# Fitting a nanobody to the acidic helices of a hemerythrin-like protein

A helical surface that mixes carboxylates with exposed hydrocarbon poses an awkward chemical problem. Covering the hydrophobic patches also strips water from the neighbouring acids, which is costly unless they find new partners. The target here, a hemerythrin-like domain-containing protein, offered such a surface to a nanobody (VHH). All structures and effects on binding were computed, so they are plausible guesses rather than measurements.

Target sequence: MTQIEWDDSLSVGIKLIDEQHKMLIQRIKDLSDAVEQARGLEKILQTLDFMIDYTEFHFSTEEKHMKKLGYPAFDVHKKQHDEFNSTLDCLVEDFEEEGATDALSISINTFLINWLVKHIKSMDKKFGEFLQKKEFEI

Starting nanobody: QLQLVESGGGLVQAGGSMRLSCAASGTLIGYELGWHRQAPGKQRELVAKIGYFITDYDDSVKGRFTISRDNTKNTVYLQMNSLKVEDTAVYYCAAYRRFRKTWAYWGQGTQVTVSS

Computed backbone of the complex, before any changes:
């Protein structure tokens, strides 16, 4: 199964955002571990639920600061968050209907890893650059 | 798929305390639990909502009400202190779908009556 680790290439230069990204990476690792170690349905469900809630919290943190500070690319950034939420919600509905199969759990984990890395490198780094250039603190 | 059952309502004197309980059956993946209330002649309003990282309260109850969750019992509580006559309402437990930003499941409601 695909694994993810934090490294400094993922830093966006903003402590609050980097710490939340590290927490997201840890939640994805917890899901991967629960699936690979066959820890059972209840553990997979708990890990997934916690990660979904943390994702909402993280997006809300970014969007709140972008809106408050007048970030020019807010609408484009928020659109990516909305598309992720829609896709993830569909996958979770499948999970609830079909149960926690290994295949579906791997699909969710792979989607999360691929999306998170792309989003950080393309979108969150631009927001980090905006904050540093303007010397905003969040 | 998700069923919510409230308990703990009743009659209480102004200044008193009461604790409401909401037991959930079914999966809570992607949901937050919360409490709404509907006073006579008024619109239903959010009282409190609880997630893992964010707890949200209506301004009228901040400092008096506390929402909490017992994950081992799949139960959410609303501790109501310093009750006022204005808190008289039917209180509903509800489940909020995080990413759809909508309240999808509702309990039957429990009456809270605060007497002066």
């Amino acid at each position: 199964m695909t694994q993810i680790e934090w490294d400094d290439s993922l830093s966006v230069g903003i402590k609050l955002i980097d710490e939340q990204h590290k927490m997201l990476i840890q939640r994805i690792k917890d899901l991967s571990d629960a699936v690979e170690q066959a820890r059972g349905l209840e553990k997979i469900l708990q890990t997934l639920d916690f990660m979904i809630d943390y994702t909402e919290f993280h997006f809300s943190t970014e969007e709140k600061h972008m809106k408050k500070l007048g970030y020019p690319a807010f609408d484009v950034h928020k659109k990516q968050h909305d598309e992720f939420n829609s896709t993830l919600d569909c996958l979770v509905e499948d999970f609830e209907e079909e149960g926690a199969t290994d295949a579906l759990s791997i699909s969710i984990n792979t989607f999360l890893i691929n999306w998170l890395v792309k989003h950080i490198k393309s979108m969150d780094k631009k927001f980090g650059e905006f904050l540093q250039k303007k010397e905003f603190e969040i | 798929q998700l069923q919510l059952v409230e308990s703990g309502g009743g009659l209480v004197q102004a200044g008193g305390s009461m604790r409401l309980s909401c037991a959930a059956s079914g999966t809570l993946i992607g949901y937050e639990l919360g409490w709404h209330r509907q006073a006579p002649g008024k619109q239903r309003e959010l009282v409190a909502k609880i997630g893992y990282f964010i707890t949200d309260y209506d301004d009228s109850v901040k400092g008096r009400f506390t929402i909490s969750r017992d994950n081992t019992k799949n139960t959410v509580y609303l501790q109501m202190n310093s009750l006022k006559v204005e808190d008289t309402a039917v209180y509903y437990c509800a489940a909020y779908r995080r990413f759809r930003k909508t309240w999808a499941y509702w309990g039957q409601g429990t009456q809270v009556t605060v007497s002066s």

Numbering runs sequentially along each chain and follows no antibody scheme. The target's acids included Asp49, Asp53, Glu56, Asp89, Glu93 and Glu96, interspersed with leucines, Phe50, Ile52, Phe57 and Val92. Each trial mutated the baseline, meaning the best design so far.

## CDR3 beside the target's Ile52

Trial 1 changed the binder's Phe99 to Leu, and with this mutation the nanobody was predicted to grip the target better. Phenylalanine had rested against the target's Ile52 and Asn85. Leucine kept those neighbours and added Glu56, Leu88 and Asp89, while the binder's Ile29 gained contact with the target's Asp49. The smaller, branched side chain apparently settled against the helices more easily than a flat ring. Leu99 entered the baseline.

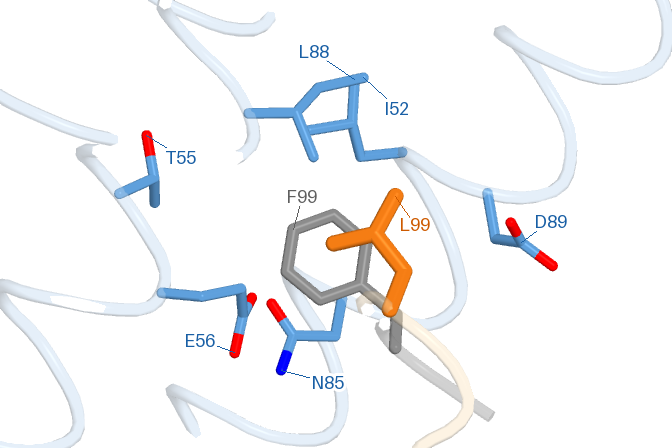
Phe99 to Leu, with the old side chain gray, the new one orange and target residues, including Ile52, Asn85 and Leu88, blue. These views use one predicted model apiece and draw its polar contacts as dashes; the text goes by what most predictions agree on, which may be fewer bonds.

## CDR1, CDR3 and the target's carboxylates

Trial 2 changed Thr27 to Val in CDR1. All told, the variant bound no differently in the prediction. Threonine had leaned on the target's Glu96, which the similarly sized valine only grazed, suggesting that this contact mattered little. Thr27 stayed.

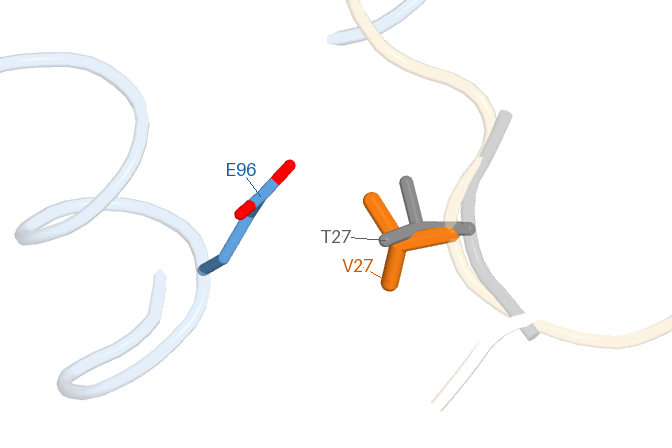
Thr27 to Val beside the target's Glu96.

In trial 3, the Glu32 to Gln variant was set against the baseline, and its computed binding proved superior. This CDR1 glutamate had held a negative charge close to the target's Asp53. Glutamine, with the same reach but a neutral amide, hydrogen-bonded to that aspartate, turning a likely repulsion into an attraction. Gln32 was carried forward.

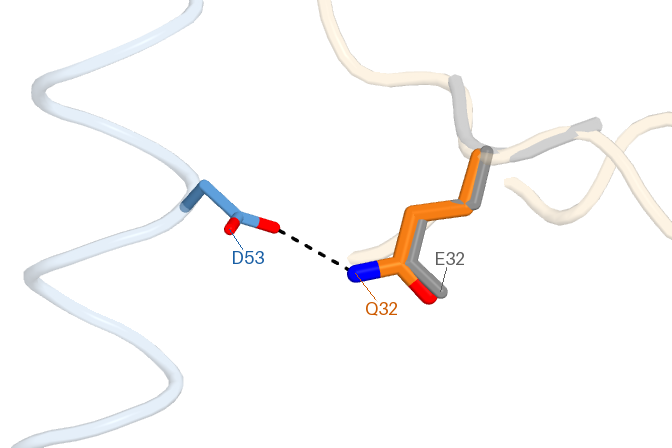
Glu32 to Gln beside the target's Asp53.

Trial 4 changed Tyr31 to Arg in CDR1, and the variant was expected to bind far worse. Tyrosine had only brushed the target's Asp49 and Glu96, yet with arginine the nanobody could not be placed reliably. Such faint contacts did not explain the loss, although a positive charge was evidently no guarantee of success on an acidic surface. Tyr31 was retained.

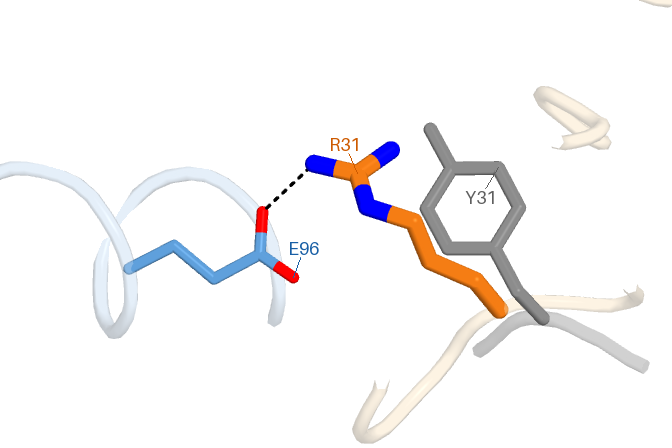
Tyr31 to Arg near the target's Glu96.

Trial 5 combined Ile29 to Pro in CDR1 with Arg97 to Thr in CDR3, and predicted binding dropped sharply. Ile29 had covered the target's Leu45 and Leu48, and Arg97 had formed salt bridges with Asp89 and Glu96. The variant had no dependable bound arrangement. Proline may have distorted its loop, and threonine may have fallen short of the acids, but their effects could not be separated. Neither was kept.

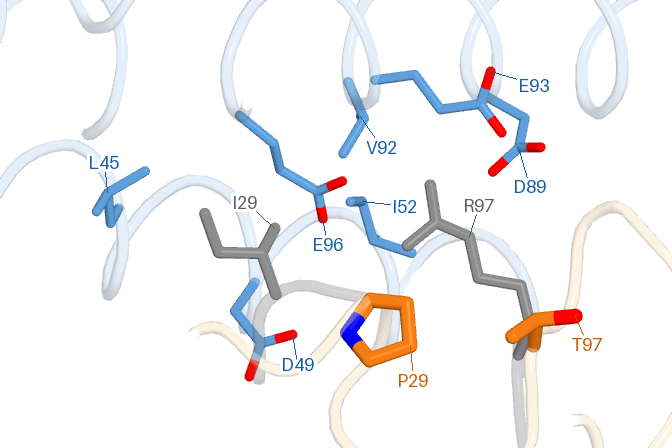
Ile29 to Pro and Arg97 to Thr, overlaid on the earlier pose near the target's Leu45, Asp89 and Glu96.

Trial 6 changed Ile29 to Val, Ile54 to Val and Arg97 to His, one in each CDR. With these mutations, the binder was modelled as gripping better. Val29 still covered the target's Leu45 and Leu48 and also met Asp49, while Val54 preserved the contact with Phe57. His97 replaced arginine's salt bridges with a hydrogen bond to the target's Asp89.

Elsewhere, the binder's Lys101 gained a salt bridge to the target's Glu56, and its Arg98 lost some packing against Asp53. No single mutation could take the credit, but the salt bridges of Arg97 appeared dispensable in this combination. All three mutations joined the baseline.

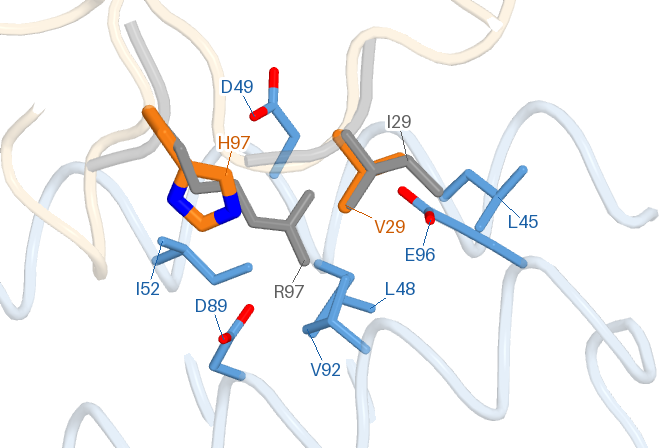
Ile29 to Val and Arg97 to His among the target's Leu45, Leu48, Asp49, Asp89 and Glu96.

## CDR2 over the target's Asp49 and Asp53

Trial 7 changed the binder's Tyr52 to Asn, and overall the variant was predicted to bind no differently. Tyrosine had hydrogen-bonded to the target's Asp49, lain across Asp49, Phe50 and Asp53, and made a backbone hydrogen bond with Asp53. The much smaller asparagine kept most of this and added a side-chain hydrogen bond to Asp53. At the target's Glu56, packing by the binder's Leu99 replaced the salt bridge from Lys101. The ring seemed optional, but the baseline kept Tyr52.

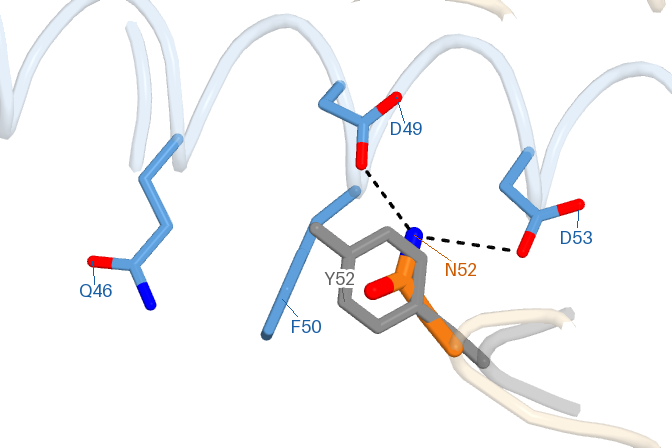
Tyr52 to Asn facing the target's Asp49, Phe50 and Asp53.

Trial 8 compared Tyr52 to Ile with the baseline, and modelled binding was far inferior. Isoleucine retained the backbone hydrogen bond and the packing against the target's Phe50 and Asp53, but offered Asp49 no polar partner. The exchange at Glu56 matched that seen with asparagine, so neglect of Asp49 was the likelier cause. The mutation was discarded.

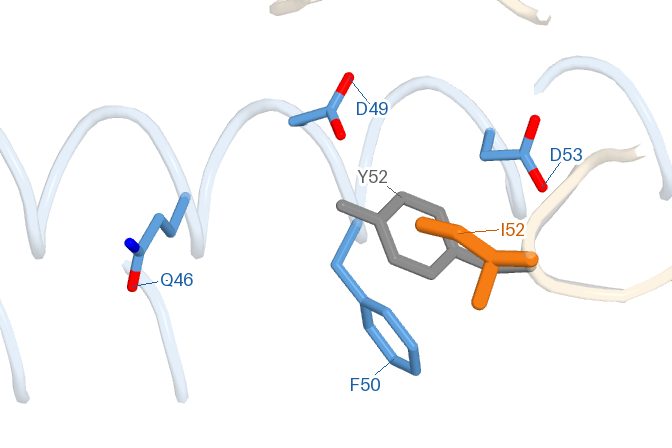
Tyr52 to Ile facing the target's Asp49, Phe50 and Asp53.

Trial 9 changed Tyr52 to Val, and this variant probably bound far worse, judging by the prediction. Valine touched only the target's Phe50, and the binder's Arg98 and Lys101 lost their hold on Glu56. This strengthened the inference that position 52 needed a hydrogen-bonding side chain. Tyr52 remained.

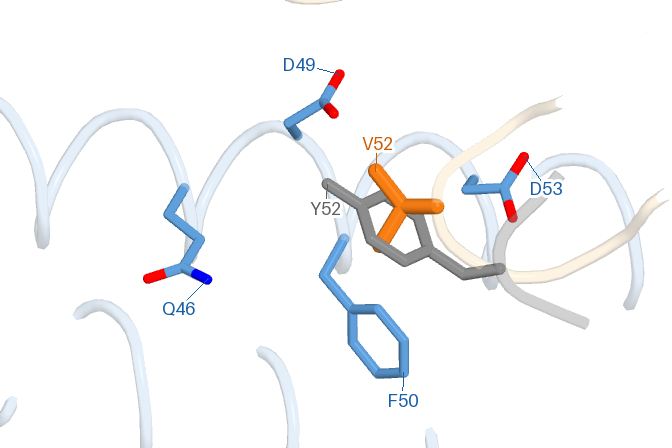
Tyr52 to Val facing the target's Asp49, Phe50 and Asp53.

## The CDR1 edge near the target's Glu96

In trial 10, given Thr27 to His, computed binding stayed level. Like valine at this position, histidine merely skimmed the target's Glu96. The binder's Leu99 again gained contact with the target's Glu56 as Lys101 lost its salt bridge. Position 27 looked tolerant, and the baseline was unchanged.

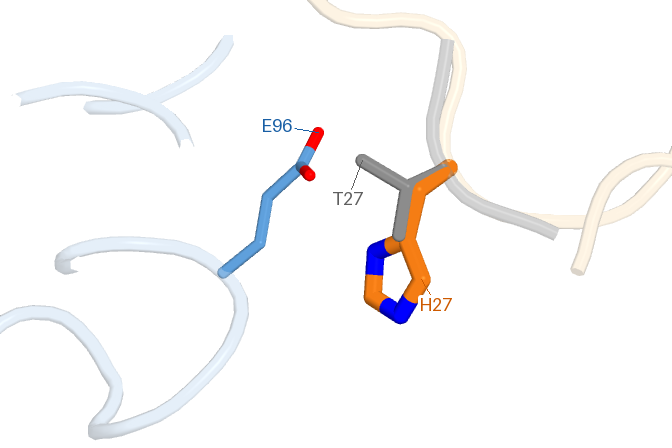
Thr27 to His beside the target's Glu96.

## The loops across the helical face

Trial 11 changed Leu99 to Tyr in CDR3, and with it the binder was predicted to grip worse. Leucine had nestled among the target's Ile52, Asn85, Leu88 and Asp89. Tyrosine instead met Ile52 and Val92 and hydrogen-bonded to Asp49, and the nanobody shifted. Its Val29 left the target's Leu48 and Asp49 for Gln46, and its Tyr52 lost the hydrogen bond to Asp49, although its Phe53 gained contacts. As with the original phenylalanine, a ring seemed to fit less well than leucine, which stayed.

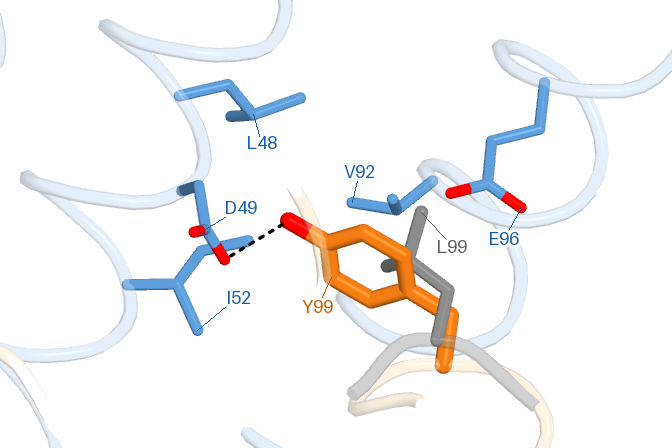
Leu99 to Tyr near the target's Asp49, Ile52 and Val92, with the old binder overlaid on the new pose.

Trial 12 paired His97 to Asn with Lys101 to His in CDR3. All told, the variant was computed to bind far more weakly. Position 97 gave up its hydrogen bond to the target's Asp89 and found no lasting partner. His101 bonded to Asp89 instead, leaving the salt bridge with Glu56 to the binder's Arg98. The binder's Phe53 gained contacts, but Val29 came away from the target's Leu48, and Leu99 from Ile52 and Leu88. This loosened hydrophobic packing plausibly contributed to the loss, and both mutations were dropped.

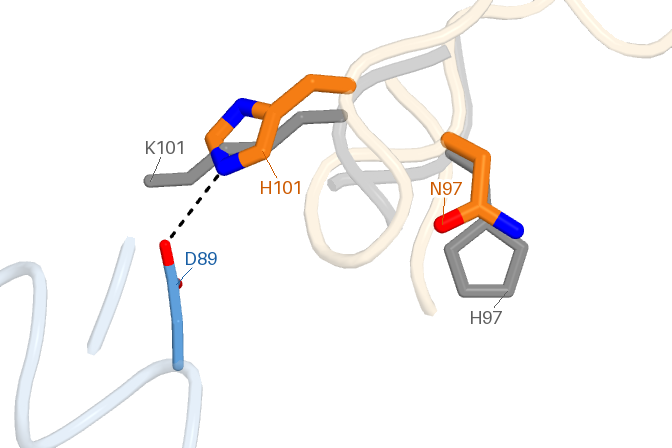
His97 to Asn and Lys101 to His near the target's Asp89, with the old binder overlaid on the new pose.

In trial 13, Phe53 to Trp in CDR2 was set against the baseline, and predicted binding was inferior. Phenylalanine had sat against the target's Phe50, Asp53 and Tyr54. Tryptophan reached Met23 and Arg27 but abandoned Phe50, and the binder's Lys101 lost its salt bridge to Glu56. The indole was perhaps too bulky for the original aromatic seat. Phe53 was retained.

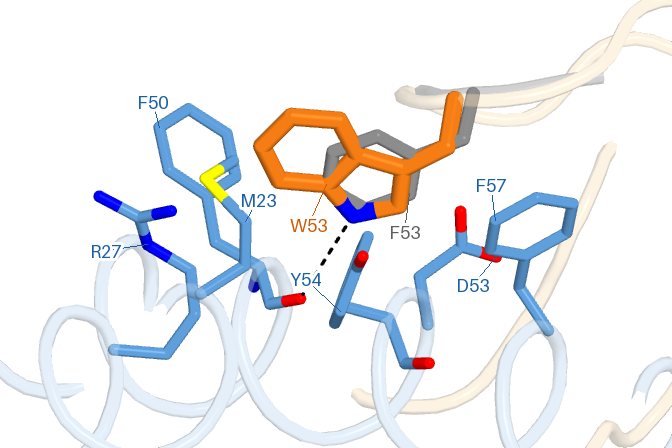
Phe53 to Trp among the target's Met23, Arg27, Phe50 and Tyr54.

Trial 14 combined Leu28 to Tyr in CDR1 with Arg98 to Ile in CDR3, and the variant was expected to bind better. Position 28 stayed peripheral, grazing the target's Glu96 instead of Asp49. Arg98 had formed a salt bridge with the target's Asp53 and leaned on Glu56, whereas isoleucine fitted against Ile52, Asp53 and Glu56. The binder's Phe53 also gained contact with the target's Phe57.

Exposed salt bridges compete with water, so covering Ile52 may have been worth more than the ion pair, though neither mutation was tested alone. Both entered the baseline.

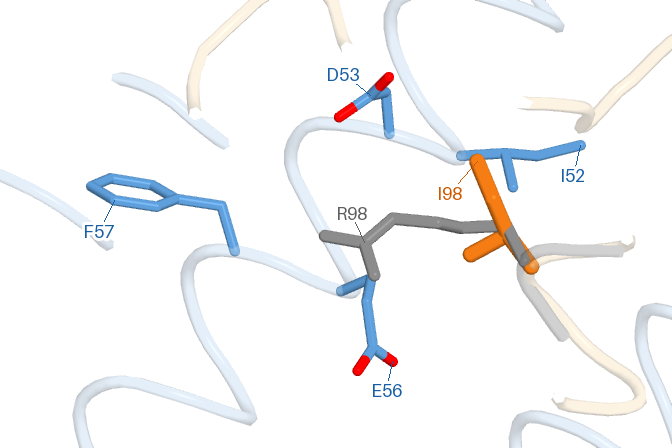
Arg98 to Ile beside the target's Ile52, Asp53, Glu56 and Phe57.

Trial 15 changed the binder's Tyr28 to Glu and Leu99 to Phe, and modelled binding fell steeply. Tyr28 had only skirted the target's Glu96, while Leu99 had been seated among Ile52, Asn85, Leu88 and Asp89. No trustworthy placement emerged for the variant. Phenylalanine had already compared poorly with leucine, and glutamate may have added repulsion from the acidic surface. Neither was adopted.

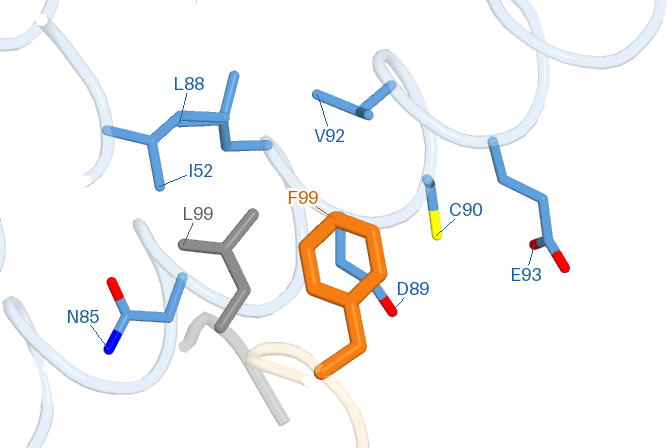
Leu99 to Phe, overlaid on the earlier pose near the target's Ile52, Asn85, Leu88 and Asp89.

Trial 16 changed Val29 to Ala in CDR1 and Tyr52 to Arg in CDR2. With these, the binder was predicted to grip about the same. Alanine lost the target's Leu45, Leu48 and Val92, but kept Asp49 and gained a backbone hydrogen bond to Glu96. Arginine engaged Asp49 through a salt bridge and preserved tyrosine's contacts with Phe50 and Asp53. The mutations may each have been neutral or may have offset one another, and the baseline stood.

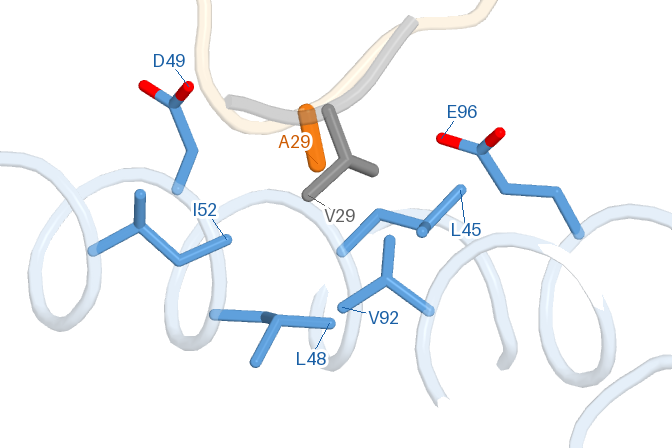
Val29 to Ala among the target's Leu45, Leu48, Asp49, Val92 and Glu96.

## The interface as a whole

The best design came from trial 14 and was predicted, with a confidently modelled interface, to bind far better than the starting nanobody. It carried Leu28 to Tyr, Ile29 to Val, Glu32 to Gln, Ile54 to Val, Arg97 to His, Arg98 to Ile and Phe99 to Leu.

Final nanobody: QLQLVESGGGLVQAGGSMRLSCAASGTYVGYQLGWHRQAPGKQRELVAKIGYFVTDYDDSVKGRFTISRDNTKNTVYLQMNSLKVEDTAVYYCAAYHILRKTWAYWGQGTQVTVSS

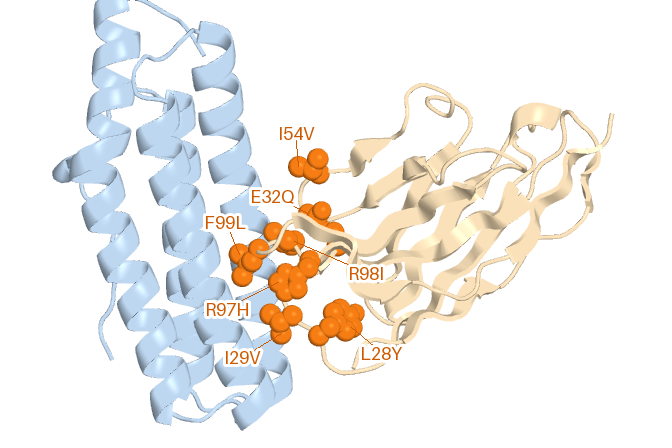
The final complex, with the target pale blue, the binder pale orange and side chains that differ from the start as orange spheres.

The predictions favored compact, branched side chains on the target's hydrophobic patches. The binder's Leu99 covered Ile52 and Leu88, its Ile98 also met Ile52, and its Val29 lay on Leu45, Leu48 and Val92. Of these, only Leu99 was tested in isolation. In CDR2, phenylalanine at 53 suited the target's aromatic cluster, with Val54 alongside.

For the target's acids, the predictions favored well-placed hydrogen-bond donors. Binder position 52 called for a polar partner to Asp49, which the backbone of Gly30 also engaged. Gln32 served the target's Asp53, and the unmutated Arg100 formed salt bridges with Asp89 and Glu93. The computed outcomes argued against an acid at binder position 32, purely aliphatic side chains at 52, tryptophan at 53, aromatic rings at 99 and arginine in place of Tyr31. Even on this acidic surface, they favored close fit and specific polar partners over positive charge alone.